Designing a nanobody against a Pseudomonas DUF3077 domain-containing protein

This site posed a problem of mixed chemistry. Its largely helical surface set leucine, isoleucine, valine and phenylalanine side chains beside arginines, lysines and a cluster of glutamates, so a binder had to cover nonpolar ground while accommodating charges of both signs. The structures were all computed, and the binding outcomes were judged from those models rather than measured.

The target was a DUF3077 domain-containing protein from Pseudomonas, or possibly one domain of it: MKKIVPDPPTDQPTFYVLTTPPLTREQAIARATSLMHRLSKAGEEYLKAETDEEIIFALDTLEILNEVLGGLISHIKRLESAS

The starting binder was a 120-residue nanobody: DVQLVESGGGLVQPGGSLRLSCAASGDIILVFDMGWYRQAPGKQRELVATITPTRSTKYADSVKGRFTISRDNAKNTVYLQMNSLRPEDTAVYYCNAEVLDLSGDVDDYWGQGTLVTVSS

Predicted starting complex, target first:
Amino acid sequence: MKKIVPDPPTDQPTFYVLTTPPLTREQAIARATSLMHRLSKAGEEYLKAETDEEIIFALDTLEILNEVLGGLISHIKRLESAS
Amino acid sequence: DVQLVESGGGLVQPGGSLRLSCAASGDIILVFDMGWYRQAPGKQRELVATITPTRSTKYADSVKGRFTISRDNAKNTVYLQMNSLRPEDTAVYYCNAEVLDLSGDVDDYWGQGTLVTVSS
């Protein structure tokens, strides 16, 4: 899997959210919603892929988007617990 | 931070050719669709061409057969080869890219534009 270029700081609220200050609940939900849309689009691109390069890129994209979305969801869960 | 920088514009005679380049750099996780738009004086900005990460393309009718969009995914760079240029192609050309940045945000970014002038 392709490495995310900068490593996240170890004591940030989530692995995949690199903002200062940390995202608010509303910001994190908006980004998660946008990522879900982009995941659907990436799935469509996977279904259209014909070459090995296209297939590999599409699957890598799905994996990366899923990882980022997971980080946003973890962040949201922490914010809900704190309230 | 994400930046798009265009290059390759200039003055050219009708029938001539130019190649535009645009590189996306900064806090990028992934670059999705990239494209070229143009805005002539007194006109609305219009789509010229787009290209997906898997190299599916779309062109405005006015440029089909004359312009070719391509990309280098390793360099996050998009190109526009413009052949058989006409005076009506005179415009500022803007690069666009959809980018997932390191903060988890997916948004469109724009370059500052490069001028193409087609004149005798």
């Amino acid at each position: 899997m392709k490495k995310i270029v900068p490593d996240p700081p170890t004591d940030q609220p989530t692995f995949y959210v690199l903002t200062t200050p940390p995202l608010t609940r509303e910001q994190a939900i908006a980004r998660a919603t946008s990522l879900m849309h982009r995941l659907s689009k990436a799935g469509e691109e996977y279904l259209k892929a014909e070459t090995d390069e296209e297939i590999i890129f599409a699957l890598d994209t799905l994996e990366i988007l899923n990882e980022v979305l997971g980080g946003l969801i973890s962040h949201i869960k922490r914010l809900e617990s704190a309230s | 931070d994400v930046q798009l920088v265009e290059s390759g514009g200039g003055l050219v005679q009708p029938g001539g050719s130019l190649r535009l380049s645009c590189a996306a750099s900064g806090d990028i996780i992934l670059v999705f669709d990239m494209g070229w738009y143009r805005q002539a004086p007194g006109k609305q900005r219009e789509l010229v061409a787009t290209i997906t990460p898997t190299r599916s393309t779309k062109y405005a009718d006015s440029v089909k057969g004359r312009f070719t969009i391509s990309r280098d995914n390793a360099k996050n760079t998009v190109y526009l080869q413009m052949n058989s240029l006409r005076p009506e192609d005179t415009a500022v050309y803007y690069c666009n890219a959809e980018v997932l940045d390191l903060s988890g945000d997916v948004d469109d970014y724009w370059g500052q534009g490069t001028l193409v002038t087609v004149s005798s």

Residues are numbered sequentially along each chain, not by an antibody scheme. In the starting model, CDR1 placed I29 against target I4, L30 against target T61 and I64, and F32 against target R38, while D33 formed a salt bridge with target K41. In CDR2, P53, T54 and R55 met target F57, E54 and E53, respectively. In CDR3, E98 paired with target R38, and S103 and D105 met target R31. All mutations were in the binder, and each design was compared with the template it came from, meaning the best design up to that point.

F32R/L100T/L102S was a much poorer predicted binder than the starting nanobody, which remained the template. No reliable complex emerged. F32 had rested against target R38, L100 had grazed target L35, I64, L65 and V68, and L102 had brushed target I4. Placing an arginine beside R38 may have caused repulsion, but all three mutations removed hydrophobic side chains, and their effects could not be separated.

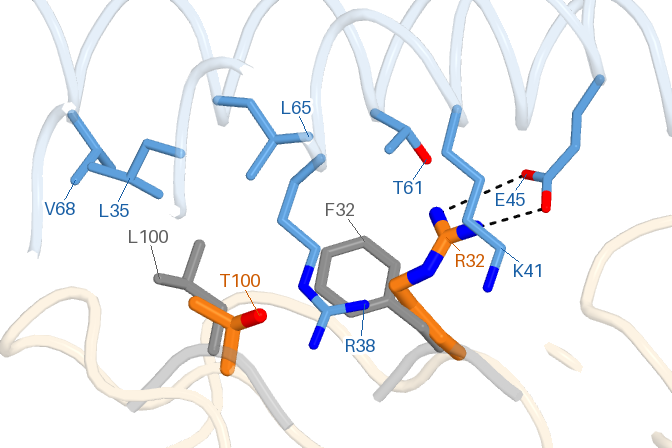
F32R and L100T are shown near target L35, R38 and L65, with old side chains in gray, new ones in orange and target residues in blue. In every panel, a dashed line is a polar contact in that particular model; the text follows the consensus of the predictions, so the two can differ.

P53T/G104P was predicted to strengthen binding and became the template. T53 kept the contact with target F57. Where G104 had only skimmed the surface, P104 settled against target V17, V68 and L72, plausibly adding nonpolar contact while stiffening CDR3. Elsewhere, binder I29 reached target F15, L30 reached target L65, and T52 hydrogen-bonded to target E45. Neither mutation was tested alone.

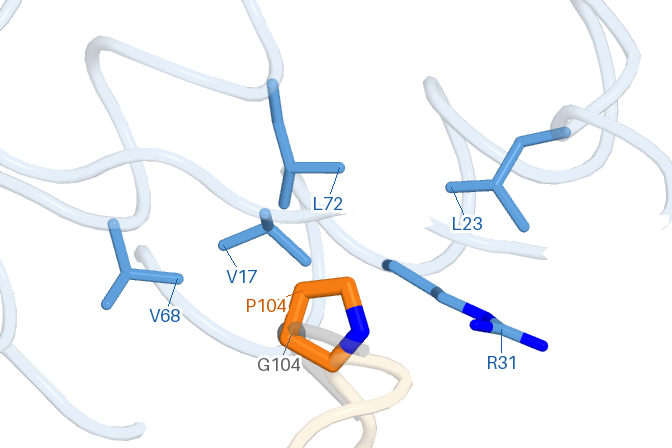
G104P is shown with target V17, L23, R31, V68 and L72.

S56K/S103R gave a better predicted binder and was carried forward. S56 had hardly reached target K48, whereas K56 lay along that residue and hydrogen-bonded to its backbone, which suggested that the extra length was useful. R103 kept the backbone hydrogen bond to target R31 but gave up the other one that serine had made, and binder I29 left target F15. The contacts offered no clear benefit from the arginine.

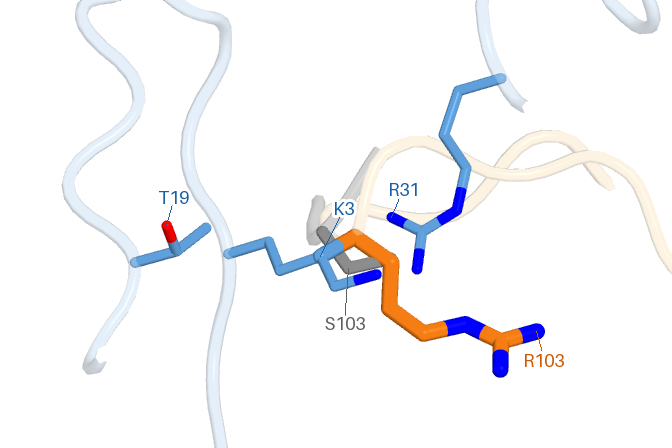
S103R is shown with target K3, T19 and R31.

F32I/R55H/R103E was predicted to weaken binding greatly and was set aside. F32 had touched target R38 and L65, and R55 had formed salt bridges with target E53 and E54, but neither replacement made a lasting contact. E103 retained the backbone hydrogen bond to target R31. The nanobody shifted, taking L30 off target T61 and I64, and T54 off target A49. Losing the aromatic ring, the charge pairing or both could have loosened it.

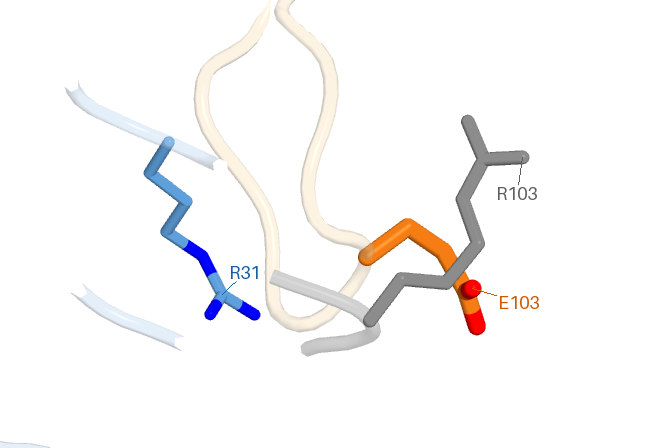
R103E is shown beside target R31, with the old binder overlaid on the new pose.

With D27G/L30Y, predicted binding fell far below that of the template, which was kept. The design could not be placed on the target with confidence. D27 had made no consistent contact, while L30 had nestled against target T61, I64 and L65. Tyrosine may have been too large or polar for that patch, although the glycine could also have made CDR1 too flexible.

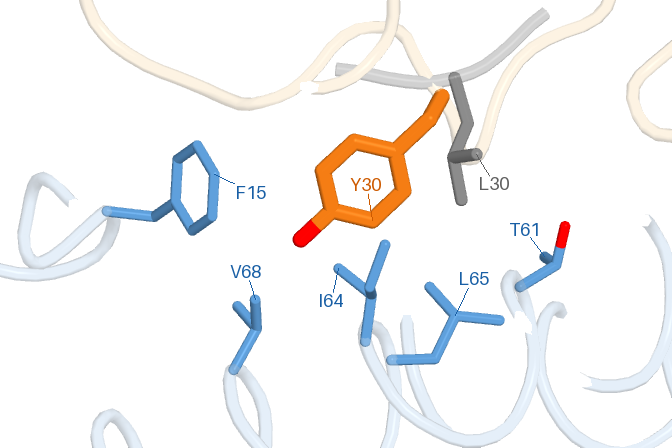
L30Y is shown with target F15, T61, I64, L65 and V68.

F32R/R103T was also a far poorer predicted binder, with no dependable binding geometry, and was dropped. Arginine again replaced the ring that lay against target R38 and L65. Position 103 had bonded to target R31 through its backbone, which threonine could in principle still do, so position 32 was the likelier, though unproven, source of the loss.

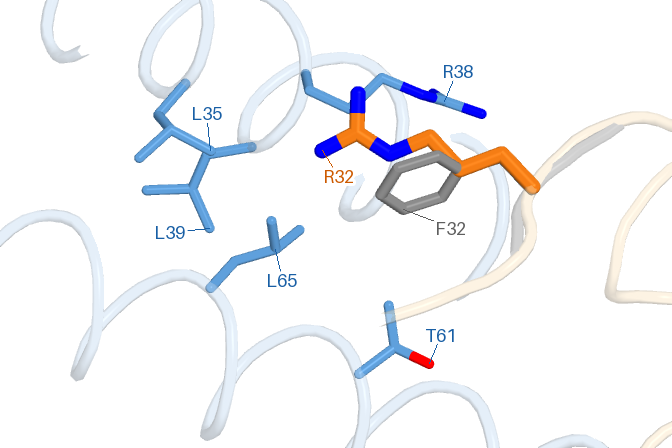
F32R is shown near target L35, R38 and L65, with the variant overlaid on the template's pose.

D27Q/E98L was predicted to weaken binding severely, and the template stood. The model gave no trustworthy complex. D27 had no regular partner on the target, but E98 had both leaned on target R38 and formed a salt bridge with it. Leucine could not offset that positive charge, which was the most direct explanation, though an effect of Q27 was not excluded.

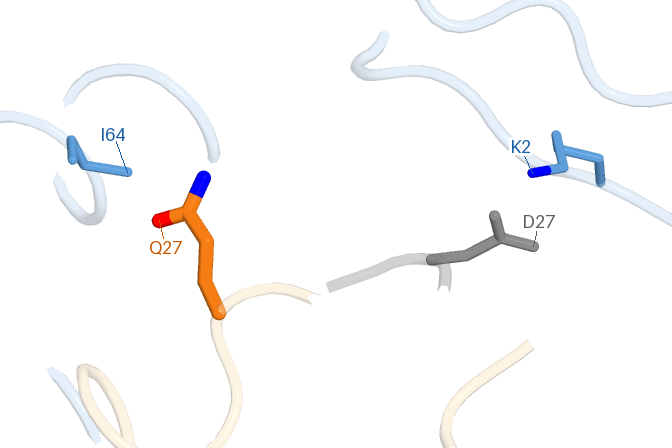
D27Q is shown near target K2 and I64, with the variant overlaid on the template's pose.

T53V/T54I/L100F made a much poorer predicted binder and was not kept. V53 only grazed target F57 and T61. I54 lost threonine's hydrogen bond to target E45 but extended to target F57 and A58, and F100 spread from target L35 to R38 and L65. Binder R55 and L102 gained contacts with target F57 and V17. However, the nanobody moved, pulling L30 from target T61 and I64, and framework N73 from target F57. The added bulk may have displaced it from a better fit.

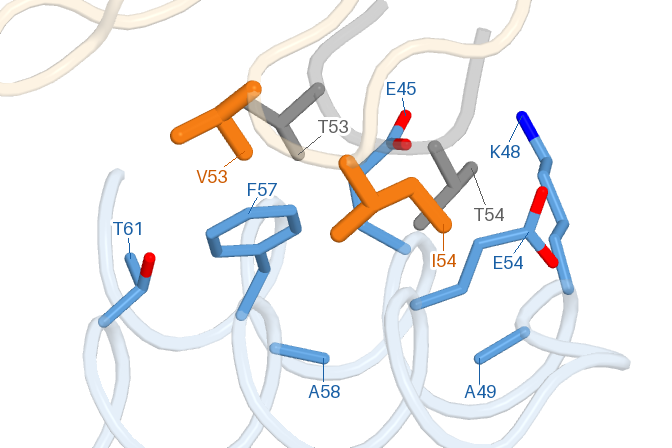
T54I and T53V are shown with target E45, A49, E54, F57, A58 and T61.

For L30I/L102P, predicted binding was far weaker, so the template was unchanged. I30 touched the same target residues as leucine, namely T61, I64 and L65. P102 left target K3 and only brushed target T19, and binder V106 lost target R38. These modest changes did not explain the size of the drop. Proline may have distorted CDR3, or isoleucine's branching may have fitted less well.

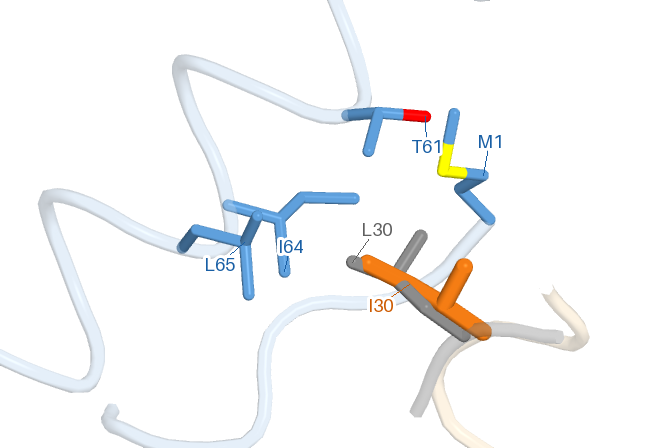
L30I is shown with target M1, T61, I64 and L65.

T54P/K56R/L100F was predicted to weaken binding sharply and was discarded, having no well-defined position on the target. T54 had hydrogen-bonded to target E45, K56 had bonded to the backbone of target K48, and L100 had rested on target L35. Proline could have reshaped CDR2, but this was also another large loss involving F100, so the cause stayed open.

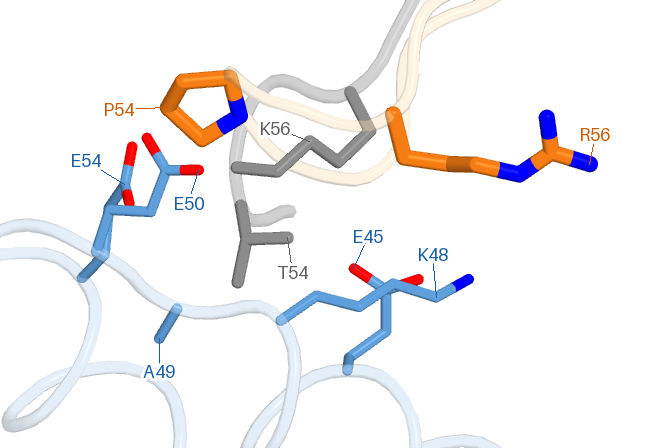
K56R and T54P are shown near target E45, K48, A49, E50 and E54, with the variant overlaid on the template's pose.

T54V/R55K/L102Y was a better predicted binder and took over as the template. V54, about the size of threonine, gave up the hydrogen bond to target E45 but fitted against target E45, K48, A49 and E54. K55 made only glancing contact with target E53 and E54 in place of arginine's salt bridges, and Y102 lay against target K2 where leucine had met K3. Binder L100 left target L35, and K56 lost its hydrogen bond to target K48, though it now paired with target E50. Better packing may have outweighed the lost polar contacts, but no single mutation could be credited.

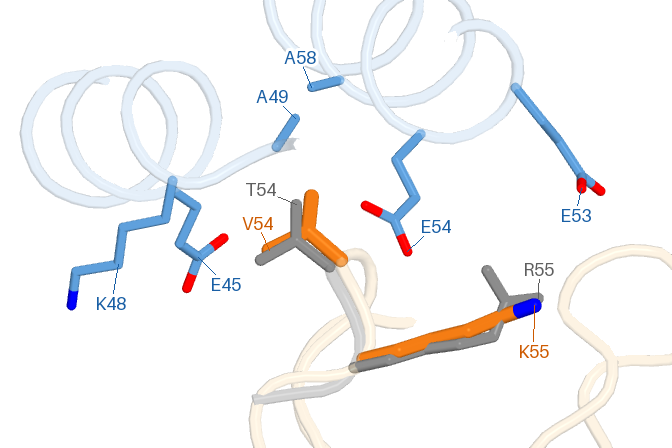
T54V and R55K are shown with target E45, K48, A49, E53, E54 and A58.

D33I/Y102H left predicted binding about the same and was not adopted. I33 scarcely touched target R38, and the mutation removed both the salt bridge to target K41 and an unfavorable approach to target E45, effects that may have cancelled. H102 moved from target K2 to F15, which binder I29 also reached. Neither D33 nor tyrosine specifically appeared essential.

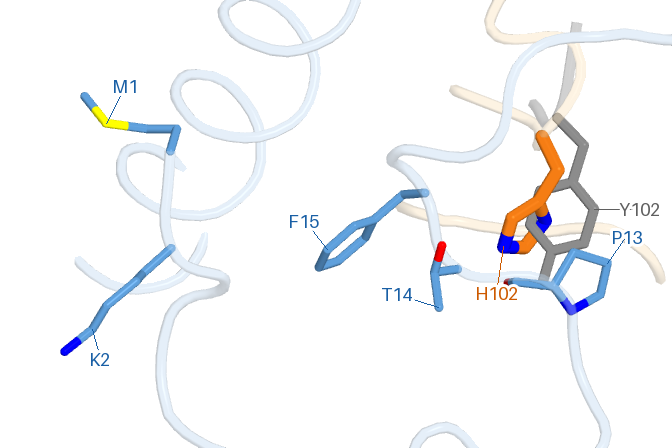
Y102H is shown with target M1, K2, P13, T14 and F15.

V54F/Y102E/P104V was predicted to weaken binding considerably and was rejected. F54 kept target E45 but traded K48, A49 and E54 for F57 and A58, the residues that I54 had also reached. E102 left target K2 and barely met T19. V104 touched target R31, L35 and V68, but lacked proline's contact with L72 and its backbone hydrogen bond to R31. Although binder L100 regained target L35, K56 came off target K48, E98 lost its packing against target R38, and R103 came near the like-charged target R31. Both CDR2 and CDR3 seemed less well seated.

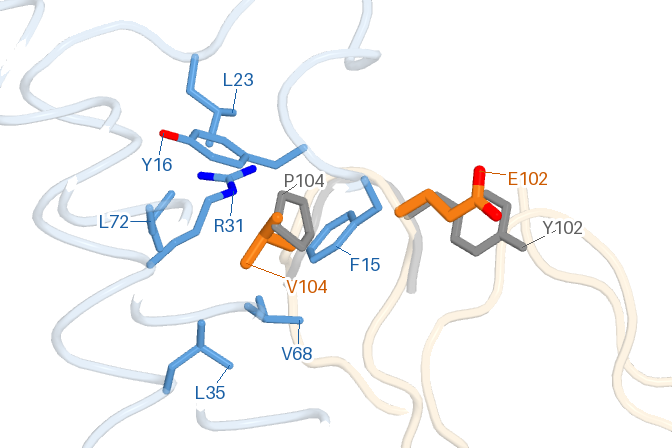
P104V and Y102E are shown with target F15, R31, L35, V68 and L72.

F32P/Y102E proved a far poorer predicted binder, with no credible complex, and the template was retained. The mutations removed the rings that had lain against target R38 and L65 on one side and target K2 on the other. Proline would also have constrained the CDR1 backbone, and either mutation could have contributed.

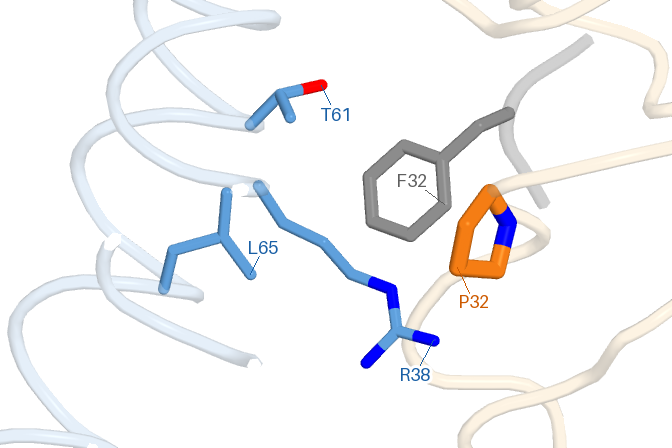
F32P is shown with target R38, T61 and L65.

I29N/F32G was predicted to weaken binding by a wide margin and was not carried forward. I29 had rested on target V68, whereas the polar N29 only skimmed target I64. G32 had no side chain to reach target R38 or L65. The loss was consistent with CDR1 needing nonpolar bulk against this helical face.

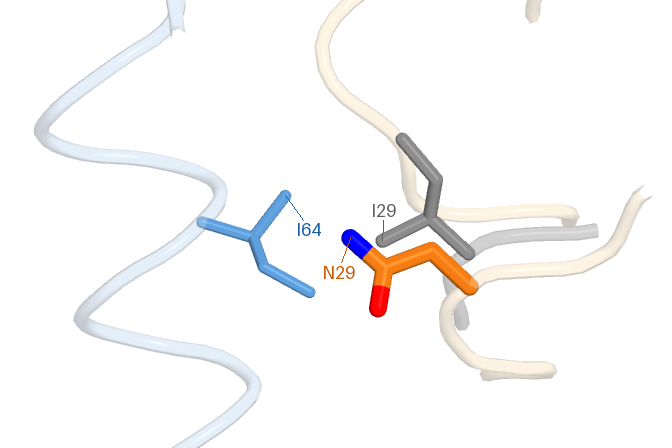
I29N is shown beside target I64, with the old binder overlaid on the new pose.

K56N/Y102S was a poorer predicted binder, though by less than the preceding design, and the template stayed. N56 hardly reached target K48 and lost the salt bridge to target E50, while S102 made no stable contact in place of tyrosine's with target K2. Binder L100 returned to target L35, but this did not compensate. Both new side chains were probably too short for their former partners.

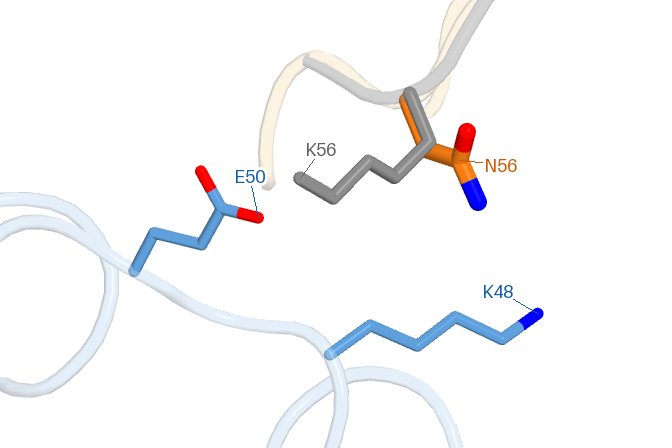
K56N is shown with target K48 and E50.

L30N/F32L/L100G was predicted to weaken binding drastically, gave no reliable placement and was set aside. L30 had covered target I64 and L65, F32 had met target R38 and L65, and L100 had lightly touched target L35, L65 and V68. All three had bordered target L65, so making them smaller or more polar probably stripped away a shared hydrophobic surface.

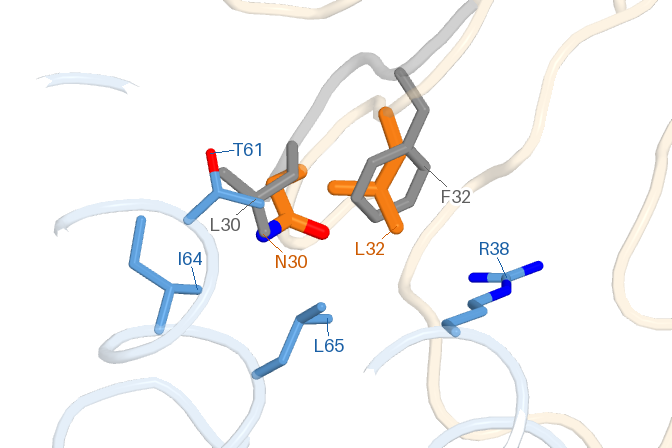
F32L and L30N are shown with target R38, T61, I64 and L65.

L30G/F32L/R103G was likewise a much poorer predicted binder with no convincing complex, and it was not kept. G30 could not cover target I64 and L65, L32 lacked the ring that had faced target R38, and G103 may have loosened the backbone that bonded to target R31. Whether leucine alone could have replaced F32 remained unknown.

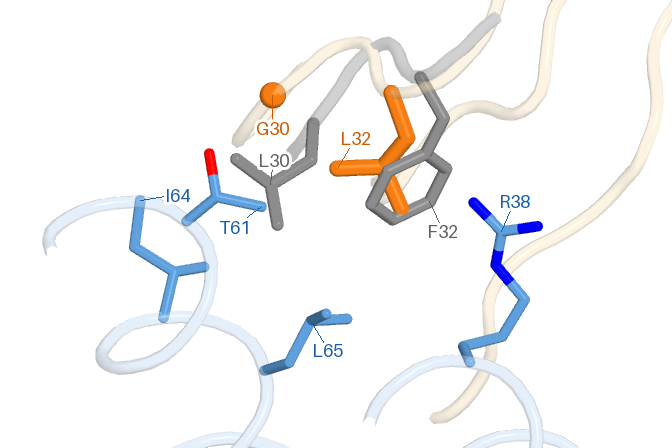
F32L and L30G are shown with target R38, T61, I64 and L65.

The best design overall carried P53T/T54V/R55K/S56K/L102Y/S103R/G104P. It was a far better predicted binder than the starting nanobody, and its interface was modelled with confidence.

Its sequence was: DVQLVESGGGLVQPGGSLRLSCAASGDIILVFDMGWYRQAPGKQRELVATITTVKKTKYADSVKGRFTISRDNAKNTVYLQMNSLRPEDTAVYYCNAEVLDYRPDVDDYWGQGTLVTVSS

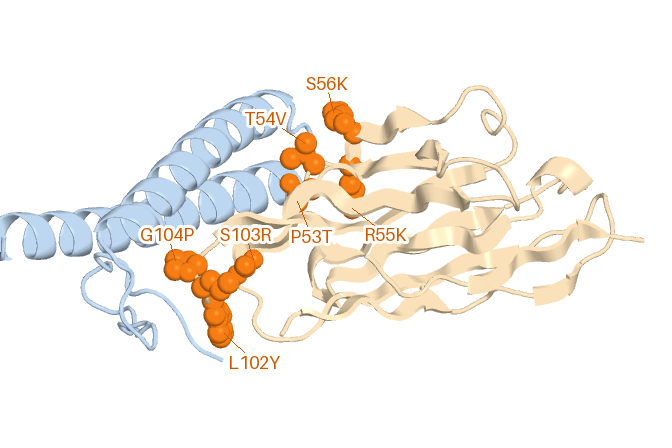
The final complex is shown with the target in pale blue, the binder in pale orange and the side chains that differ from the start as orange spheres.

For this target, the predictions favored a hydrophobic CDR1, with binder I29 on target V68, L30 on target I64 and L65, and aromatic F32 between target R38 and L65. In CDR3 they favored acidic E98 and D105 opposite target R38 and R31, backbone hydrogen bonds from R103 and P104 to target R31, and the proline ring on target V68 and L72. Position 102 did best with an aromatic ring, tyrosine or possibly histidine. In CDR2 they favored T53 on target F57, compact V54 among target E45, K48, A49 and E54, and a long, positive K56 reaching target K48 and E50. The salt bridges from binder positions 33 and 55 appeared dispensable in the combinations tried.

The predictions argued against replacing binder L30, F32, E98 or L100, against proline or side chains larger than valine at 54, and against serine, proline or glutamate at 102. Because mutations always came in groups, these preferences were inferred from combinations, and the most repeated warning concerned F32, where every replacement accompanied a large loss of predicted binding.